Side-chain requirements of a minibinder for S-adenosylmethionine decarboxylase

A tryptophan on a β-strand is the most distinctive residue of the site studied here on bacterial S-adenosylmethionine decarboxylase proenzyme. A helical minibinder of 94 residues was mutated against this site, and each trial was compared with the running best. All structures and outcomes were computed from models of the interface, and none was measured.

Target sequence: MSHVGVHCLIELYGCPHEYLDDHALIQRLLREAAENAGATWLGQCSHRFEPQGVTALGLLAESHITVHTWPELGYAAADCFTCGDQAVAEDACKYLARELKATRTTLVRIPRALGLMPAEIEGINPADAHMCTHTVEVEEYTDAAVHSGL

Starting binder: GGLAISEEELRELADAARTGDREAVEDFLARLRERADGFEDESDRLFFAAQADQFSAYAAAALAYRSSPDGREAADELIDAMEALFRRIRRRLS

Predicted structure:
């Protein structure tokens, strides 16, 4: 039990094109997402594609966080795997969704032993793996409670 | 960076996950980890590992949901998402 980690996958929809194509913003937000969630940042690599789009990966102590963006679709795919406190990976993914102004997200949380399939973790039933297929209409209520004044 | 897996390998992983073949999924993931260790360029290694981890997470989640009484549809959706992600990355790199 002391070795359980959590892997969160998140898909972001409806993100502003300018945000998803901003290489520096994506790098900064990835690090902020990890650090604000309590993870220890060890380094990153990233690439900006032509004509658009960014991929960035952050190495965390015994874990990782990644994001891929498709500005032409308003879409990004991200994931975070962390050991220890199960809220860290989810909080990091939700930070990205908020800061990239996603209007809809799909989040999946997978409890895991470090590097093992969920079904092989002692005492963890696969039915306990929670699939979040809900749509969060992040923006119907922007943080401005009012408008998406980005 | 390049693709972490080929299209044929994606089909192999997806098929194994759809049929609940845990051993095949685990064997595939082990090959990916070993392949990642073979890169000398840190940036290439990290990019490869990130993709491998994402594909692995989708496959692992699909296996977990497939084992539950009500999870087959969710498992299939996760595998579809994995395949869509692969095609998006491939298009980006081509």
């Amino acid at each position: 039990m002391s070795h359980v980690g959590v892997h969160c996958l998140i898909e972001l929809y409806g993100c502003p094109h300018e945000y998803l194509d901003d290489h520096a913003l994506i790098q900064r937000l990835l690090r902020e997402a990890a650090e604000n969630a309590g993870a220890t940042w060890l380094g990153q690599c990233s690439h900006r594609f032509e004509p658009q789009g960014v991929t960035a990966l952050g190495l965390l102590a015994e874990s990782h966080i990644t994001v891929h963006t498709w500005p032409e679709l308003g879409y990004a795919a991200a994931d975070c795997f962390t050991c220890g406190d199960q809220a860290v990976a989810e909080d990091a993914c939700k930070y990205l969704a908020r800061e990239l102004k996603a209007t809809r997200t799909t989040l999946v949380r997978i409890p895991r032993a470090l590097g093992l399939m969920p079904a092989e973790i002692e005492g963890i039933n696969p039915a306990d793996a929670h699939m979040c297929t809900h749509t969060v209409e992040v923006e119907e209520y922007t943080d401005a409670a009012v408008h998406s004044g980005l | 960076g390049g693709l972490a897996i080929s299209e044929e390998e994606l089909r192999e992983l997806a098929d194994a996950a759809r049929t609940g073949d845990r051993e095949a999924v685990e064997d595939f993931l082990a090959r990916l980890r070993e392949r990642a260790d073979g890169f000398e360029d840190e940036s290439d290694r990290l990019f490869f590992a990130a993709q491998a981890d994402q594909f692995s997470a989708y496959a692992a989640a699909a296996l977990a949901y497939r084992s539950s009484p009500d999870g087959r549809e969710a498992a299939d959706e996760l595998i579809d998402a994995m395949e869509a992600l692969f095609r998006r990355i491939r298009r980006r790199l081509s």

1. The first trial introduced Ala57→Ile/Ala61→Gly into helix 3 of the binder, where Ala57 lay against target His7 and Leu9, and Ala61 against target Ile110. The pair was predicted to impair binding severely, and the variant could not be placed reliably. A branched isoleucine may have been too bulky so near the sheet, while glycine may have loosened the helix.

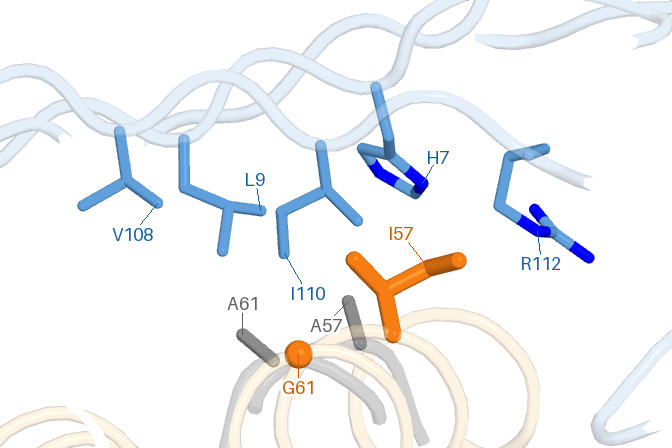
Ala57→Ile/Ala61→Gly near target His7, Leu9 and Ile110, with old side chains in gray, new ones in orange and target residues in blue. Only one of the repeated predictions is pictured each time, with dashes for its possible hydrogen bonds; the text counts only contacts that most of the models share.

2. Arg88→Leu/Arg92→Tyr replaced two arginines of helix 4. Arg88 touched the target's Trp70 and hydrogen-bonded to its Tyr75; Arg92 lay against target Phe49, Gly53 and Trp70 and hydrogen-bonded to the backbone of Thr69. The change was expected to hurt greatly, and no dependable pose emerged. Arginine can both cover an aromatic ring and donate hydrogen bonds, so either loss could have mattered.

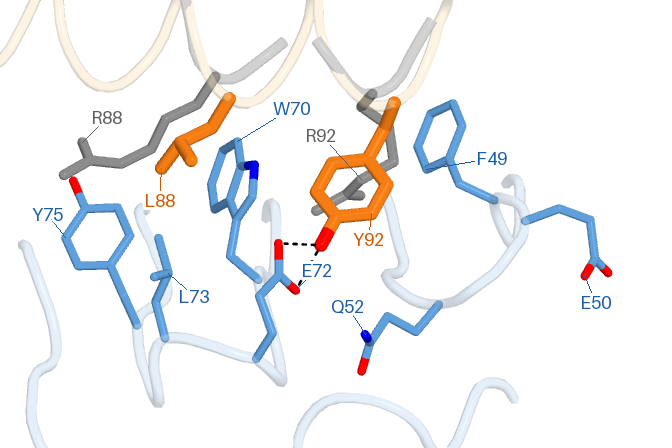
Arg88→Leu/Arg92→Tyr with target Phe49, Trp70, Leu73 and Tyr75.

3. Ala64→Gln/Ala81→Pro altered residues that only grazed target Pro126 and Glu11, respectively. Predicted binding was essentially unchanged, and the starting design remained the running best. Gln64 hydrogen-bonded to the target backbone at His130 and Cys132, and Pro81 still brushed Glu11. The binder shifted, bringing its Arg33 onto target Leu116 but separating Ala57 from target Leu9 and breaking the bond from Tyr58 to target Glu11. Gains and losses may have cancelled.

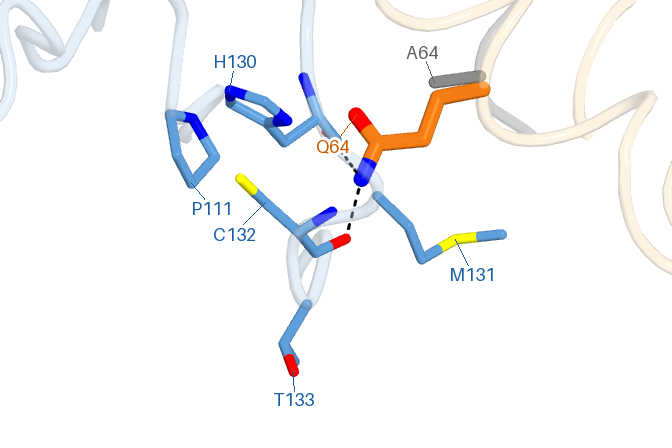
Ala64→Gln near target His130 and Cys132, with the old binder laid onto the new pose.

4. In Glu77→Met/Arg92→Ile, the glutamate had been in marginal contact with target Met131 and Thr133, whereas the arginine lay between target Phe49 and Trp70. A large impairment of binding was predicted, with no trustworthy placement. Arg92 was the likelier loss, since isoleucine is shorter and its side chain cannot hydrogen-bond to the backbone of target Thr69.

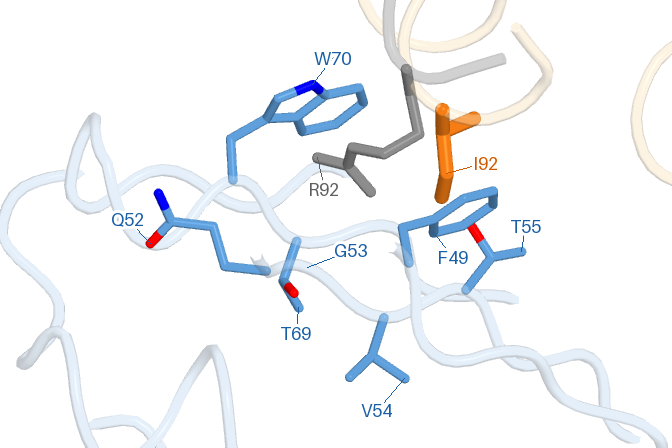
Arg92→Ile near target Phe49, Thr69 and Trp70, with the variant laid onto the earlier pose.

5. Ala64→Val/Arg88→Leu changed the alanine beside target Pro126 and the arginine against target Trp70 and Tyr75. Together they were predicted to improve binding, and the variant became the running best. Val64 settled against target Pro118 and Pro126, while Leu88 gave up the hydrogen bond to Tyr75 but contacted Trp70, Leu73 and Tyr75. Both plausibly buried more nonpolar surface. Because leucine was tolerated here, Arg92→Tyr became the stronger suspect in trial 2.

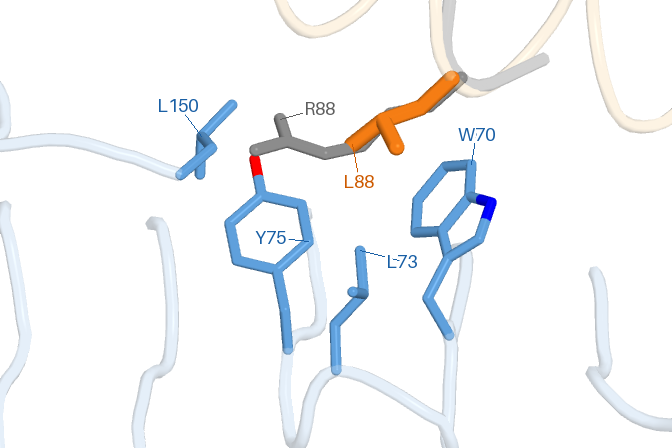
Arg88→Leu with target Trp70, Leu73 and Tyr75.

6. Leu46→Gln/Asp53→Ile came next. In the running best, Leu46 touched target Leu59, and Asp53 lay against target His64 and formed a salt bridge with Arg112, although it was also near the like-charged Asp79. The mutations were expected to hurt considerably. Gln46 contacted target Cys45 instead, Ile53 met His64 and Leu116, and binder Leu85 lost target Ala77. Removing the charge repulsion apparently did not repay the loss of the salt bridge and the leucine contact.

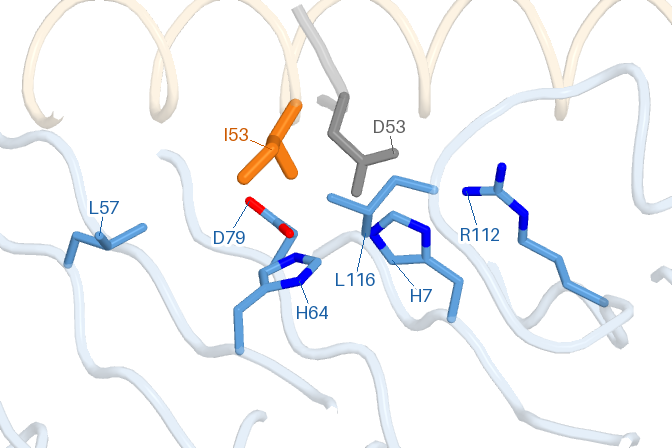
Asp53→Ile with target His64, Asp79, Arg112 and Leu116.

7. Phe47→Ile/Arg92→Met replaced a ring resting on target Cys45 and Thr55, along with the arginine bonded to the backbone of target Thr69. This was predicted to impair binding sharply, and the binder's position became uncertain. Methionine retains much of arginine's reach but none of its charge, suggesting that length alone was insufficient, although losing the phenylalanine could also explain the result.

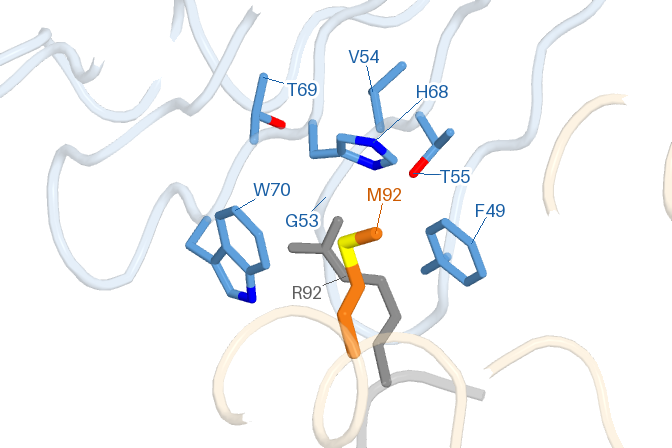
Arg92→Met with target Phe49, Thr69 and Trp70.

8. Leu78→Val/Leu88→Val shortened two residues of helix 4, the first in contact with target Val108 and Met131, the second with target Trp70, Leu73 and Tyr75. The pair was expected to hurt badly, and the model gave no credible complex. Valine reaches less far than leucine and favors helices less, so both the contacts and the helix may have suffered.

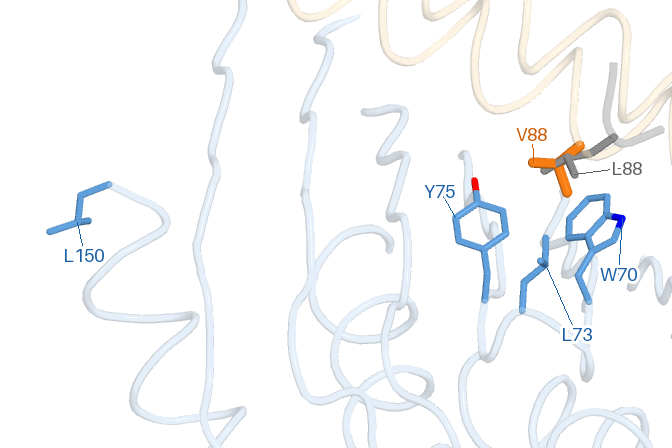
Leu88→Val with target Trp70, Leu73 and Tyr75.

9. Tyr58→Asn/Ser67→Ile exchanged a tyrosine that covered target Leu9 and hydrogen-bonded to Glu11, and a serine that skimmed target Pro126. Binding was predicted to be much impaired. Asn58 scarcely reached Leu9 and lost the bond to Glu11. Ile67 did engage Pro126, but the pose moved and binder Leu46 left target Leu59. A peripheral gain probably could not replace an aromatic ring on the sheet.

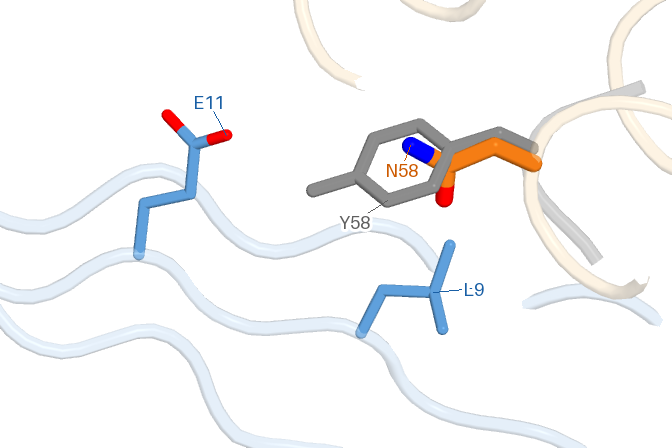
Tyr58→Asn with target Leu9 and Glu11.

10. Asp53→Glu/Leu85→Arg lengthened the acid paired with target Arg112 and put a charge in place of the leucine on target Trp70 and Ala77. The combination was expected to hurt substantially. Glu53 kept the salt bridge and added target Leu116, and in the shifted pose binder Gln54 hydrogen-bonded to target Thr66 and Asp79. However, Arg85 lost Trp70 and binder Leu88 lost target Leu73, which suggested that the new polar bonds could not offset poorer packing around the tryptophan.

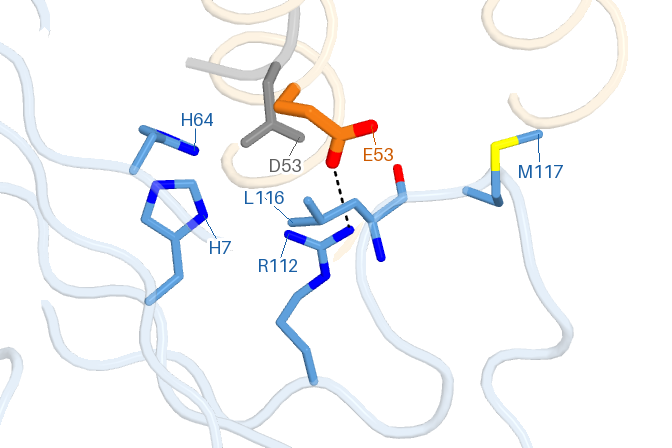
Asp53→Glu with target His64, Arg112 and Leu116.

11. Glu77→Leu/Leu85→Val combined a position that now had no persistent target contact with the leucine on target Trp70 and Ala77. The prediction was a large impairment of binding. Leu77 likewise made no lasting contact, and Val85 retained Ala77 but fell short of Trp70. As both replacements of Leu85 had lost the tryptophan, that contact was the probable cause.

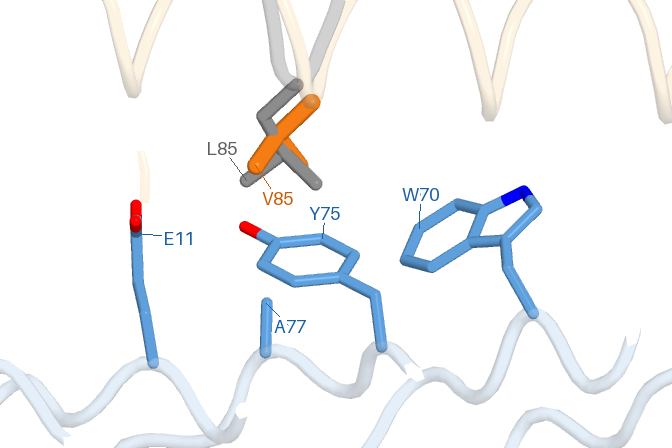
Leu85→Val with target Trp70 and Ala77.

12. Gln54→Tyr/Asp80→Ser involved a glutamine that hydrogen-bonded to target His68 and lay against Asp79, and an aspartate without a regular target partner. These mutations were expected to hurt markedly. Tyr54 contacted target Leu9 and Asp79 but made no bond to His68, while Ser80 remained unengaged. This polar part of the sheet seemed better suited to a slender amide than to a ring.

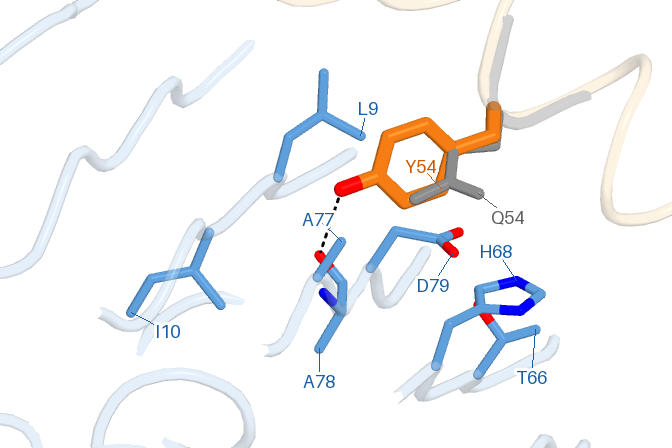
Gln54→Tyr with target Leu9, His68 and Asp79.

13. Ala57→Asp/Leu63→Tyr changed the alanine over target His7 and Leu9 and a leucine with no stable target contact. The variant was predicted to impair binding greatly and had no reliable pose. Aspartate would bring bulk and charge against Leu9, so, like isoleucine earlier, it may not have fitted. Tyr63 might also have disturbed the binder's fold.

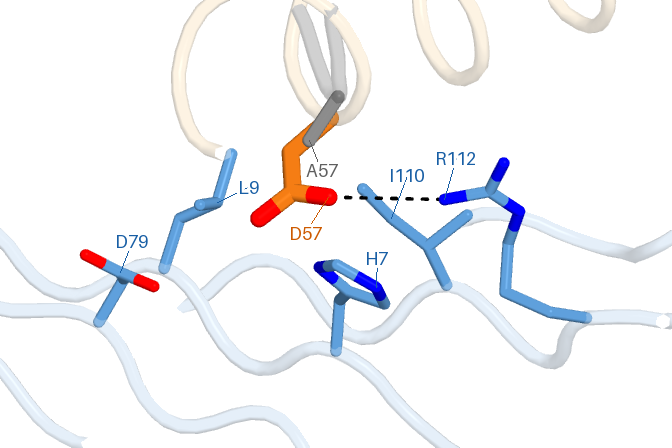
Ala57→Asp with target His7, Leu9, Asp79 and Arg112.

14. Arg22→Glu/Glu26→Asp lay in helix 2, where Arg22 had no consistent target contact and Glu26 rested on target Met117. The pair was expected to hurt, though less than the preceding trial. Both new residues merely brushed target Pro118, and the binder shifted, bringing its Phe47 to target His68 and its Ser68 to target Pro126. The shorter aspartate may have given up useful contact with Met117, but the mixed changes left the cause unclear.

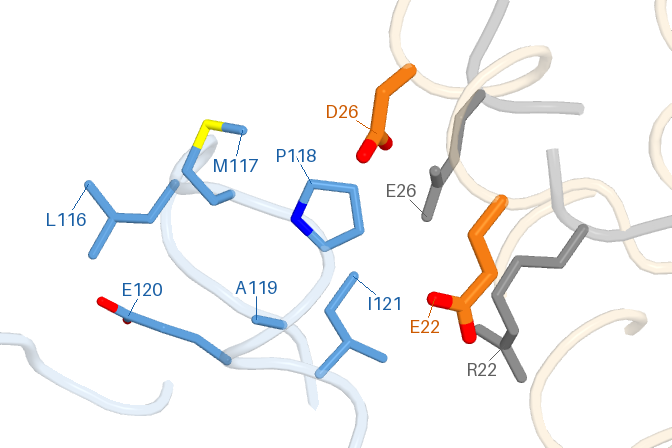
Arg22→Glu/Glu26→Asp beside target Met117 and Pro118.

15. Leu78→Tyr/Ala81→Met enlarged the leucine against target Val108 and Met131 and the alanine at the edge of target Glu11. A severe impairment of binding was predicted, and no convincing placement was found. Two larger side chains on adjacent turns may have held helix 4 away from the sheet.

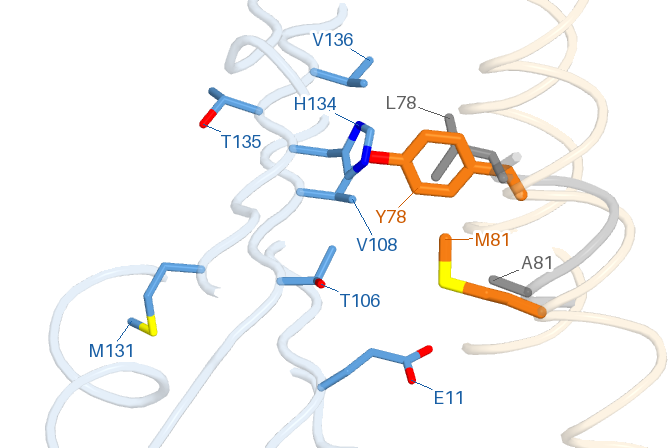
Leu78→Tyr/Ala81→Met with target Glu11, Val108 and Met131.

16. Leu78→Phe/Arg92→Lys altered the same leucine, together with the arginine touching target Phe49, Thr69 and Trp70. This was expected to hurt heavily, and the pose was again unresolved. Lysine preserves the charge but lacks the flat guanidinium group, and phenylalanine is broader than leucine. Every replacement at either position had fared poorly, suggesting that both depended on shape, although neither was ever mutated alone.

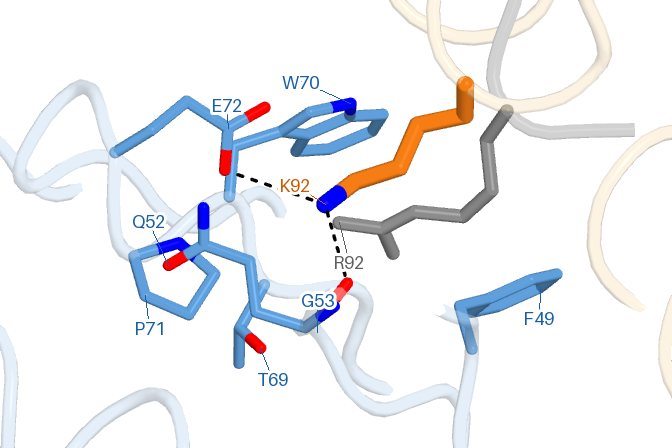
Arg92→Lys with target Phe49, Thr69 and Trp70.

17. Ala57→Gly/Ala81→Ser removed the methyl group over target His7 and Leu9 and added a hydroxyl near target Glu11. The mutations were predicted to improve binding and were carried into the running best. Gly57 lightly touched target His7, Leu9, Ile110 and Arg112, and Ser81 still only skimmed Glu11. Elsewhere, binder Val25 and Leu29 gained target Met117, and binder Arg33 gained target Gly115. Glycine may have let the binder sit closer, consistent with the poor results for larger residues there, but its contribution was not isolated.

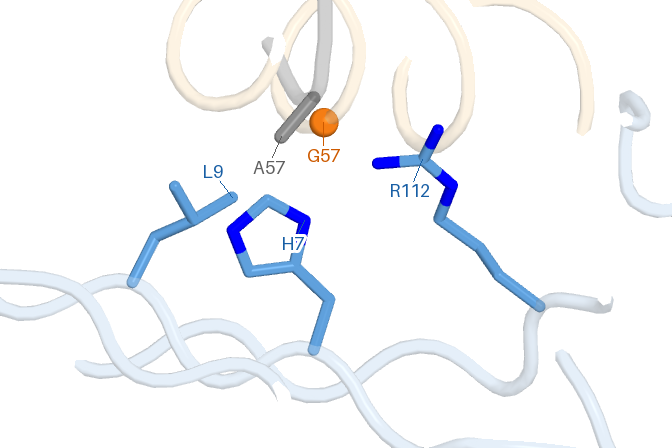
Ala57→Gly with target His7, Leu9 and Arg112.

18. Ser43→Val/Ala84→Asn replaced a serine that grazed target Cys45 and an alanine against target Leu150. The pair was expected to help, and it became the running best. Val43 made fuller contact with Cys45, whereas Asn84 only brushed target Tyr75. Binder Arg33 lost target Gly115, and binder Leu85 lost target Ala77. Nonpolar contact with the cysteine was the most visible gain, though it may not explain the whole effect.

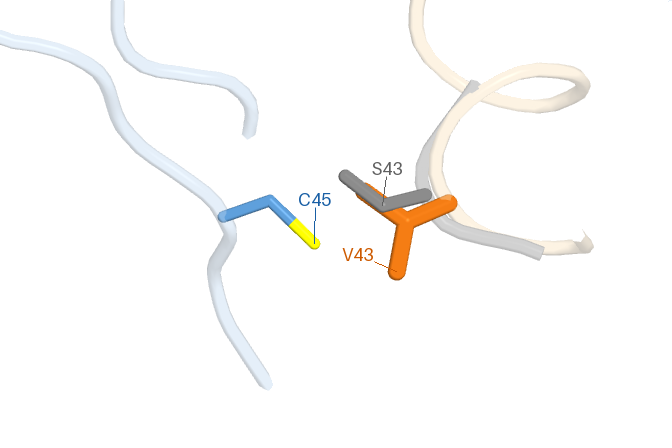
Ser43→Val with target Cys45.

The overall best design carried Ser43→Val/Ala57→Gly/Ala64→Val/Ala81→Ser/Ala84→Asn/Arg88→Leu. It had a confidently modelled interface and was predicted to improve binding greatly over the starting design.

Final binder: GGLAISEEELRELADAARTGDREAVEDFLARLRERADGFEDEVDRLFFAAQADQFSGYAAAALVYRSSPDGREAADELIDSMENLFRLIRRRLS

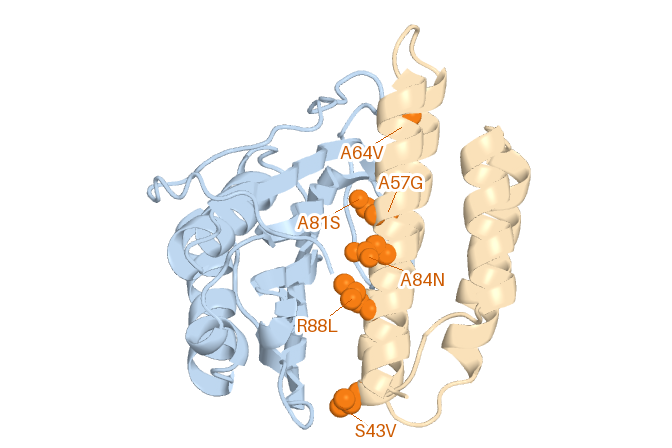
The final complex, with the target in pale blue, the binder in pale orange and side chains that differ from the start as orange spheres.

The predictions favored close coverage of target Trp70 by helix 4, with leucines at binder positions 85 and 88, supported by Ile89. Binder Arg92 completed this cluster by touching target Phe49 and hydrogen-bonding to the backbone of Thr69. Further along, leucine at binder position 78 suited target Val108.

On helix 3, the predictions favored nonpolar Val43 and Phe47 against target Cys45, Tyr58 over target Leu9, and little or no side chain at position 57. Polar residues suited the polar parts of the site: in the final model, binder Asp53 lay by target His64 and Arg112, Gln54 bonded to target His68, and Ser81 bonded to target Glu11. At the margin, binder Val64 was favored beside target Pro118 and Pro126, and helix 2 rested on target Leu116.

Since all mutations were made in pairs, these preferences remained inferences. The models argued against replacing binder Arg92, even with lysine, shortening the leucines around target Trp70, putting a ring at binder position 54 or 78, and adding bulk or charge at position 57.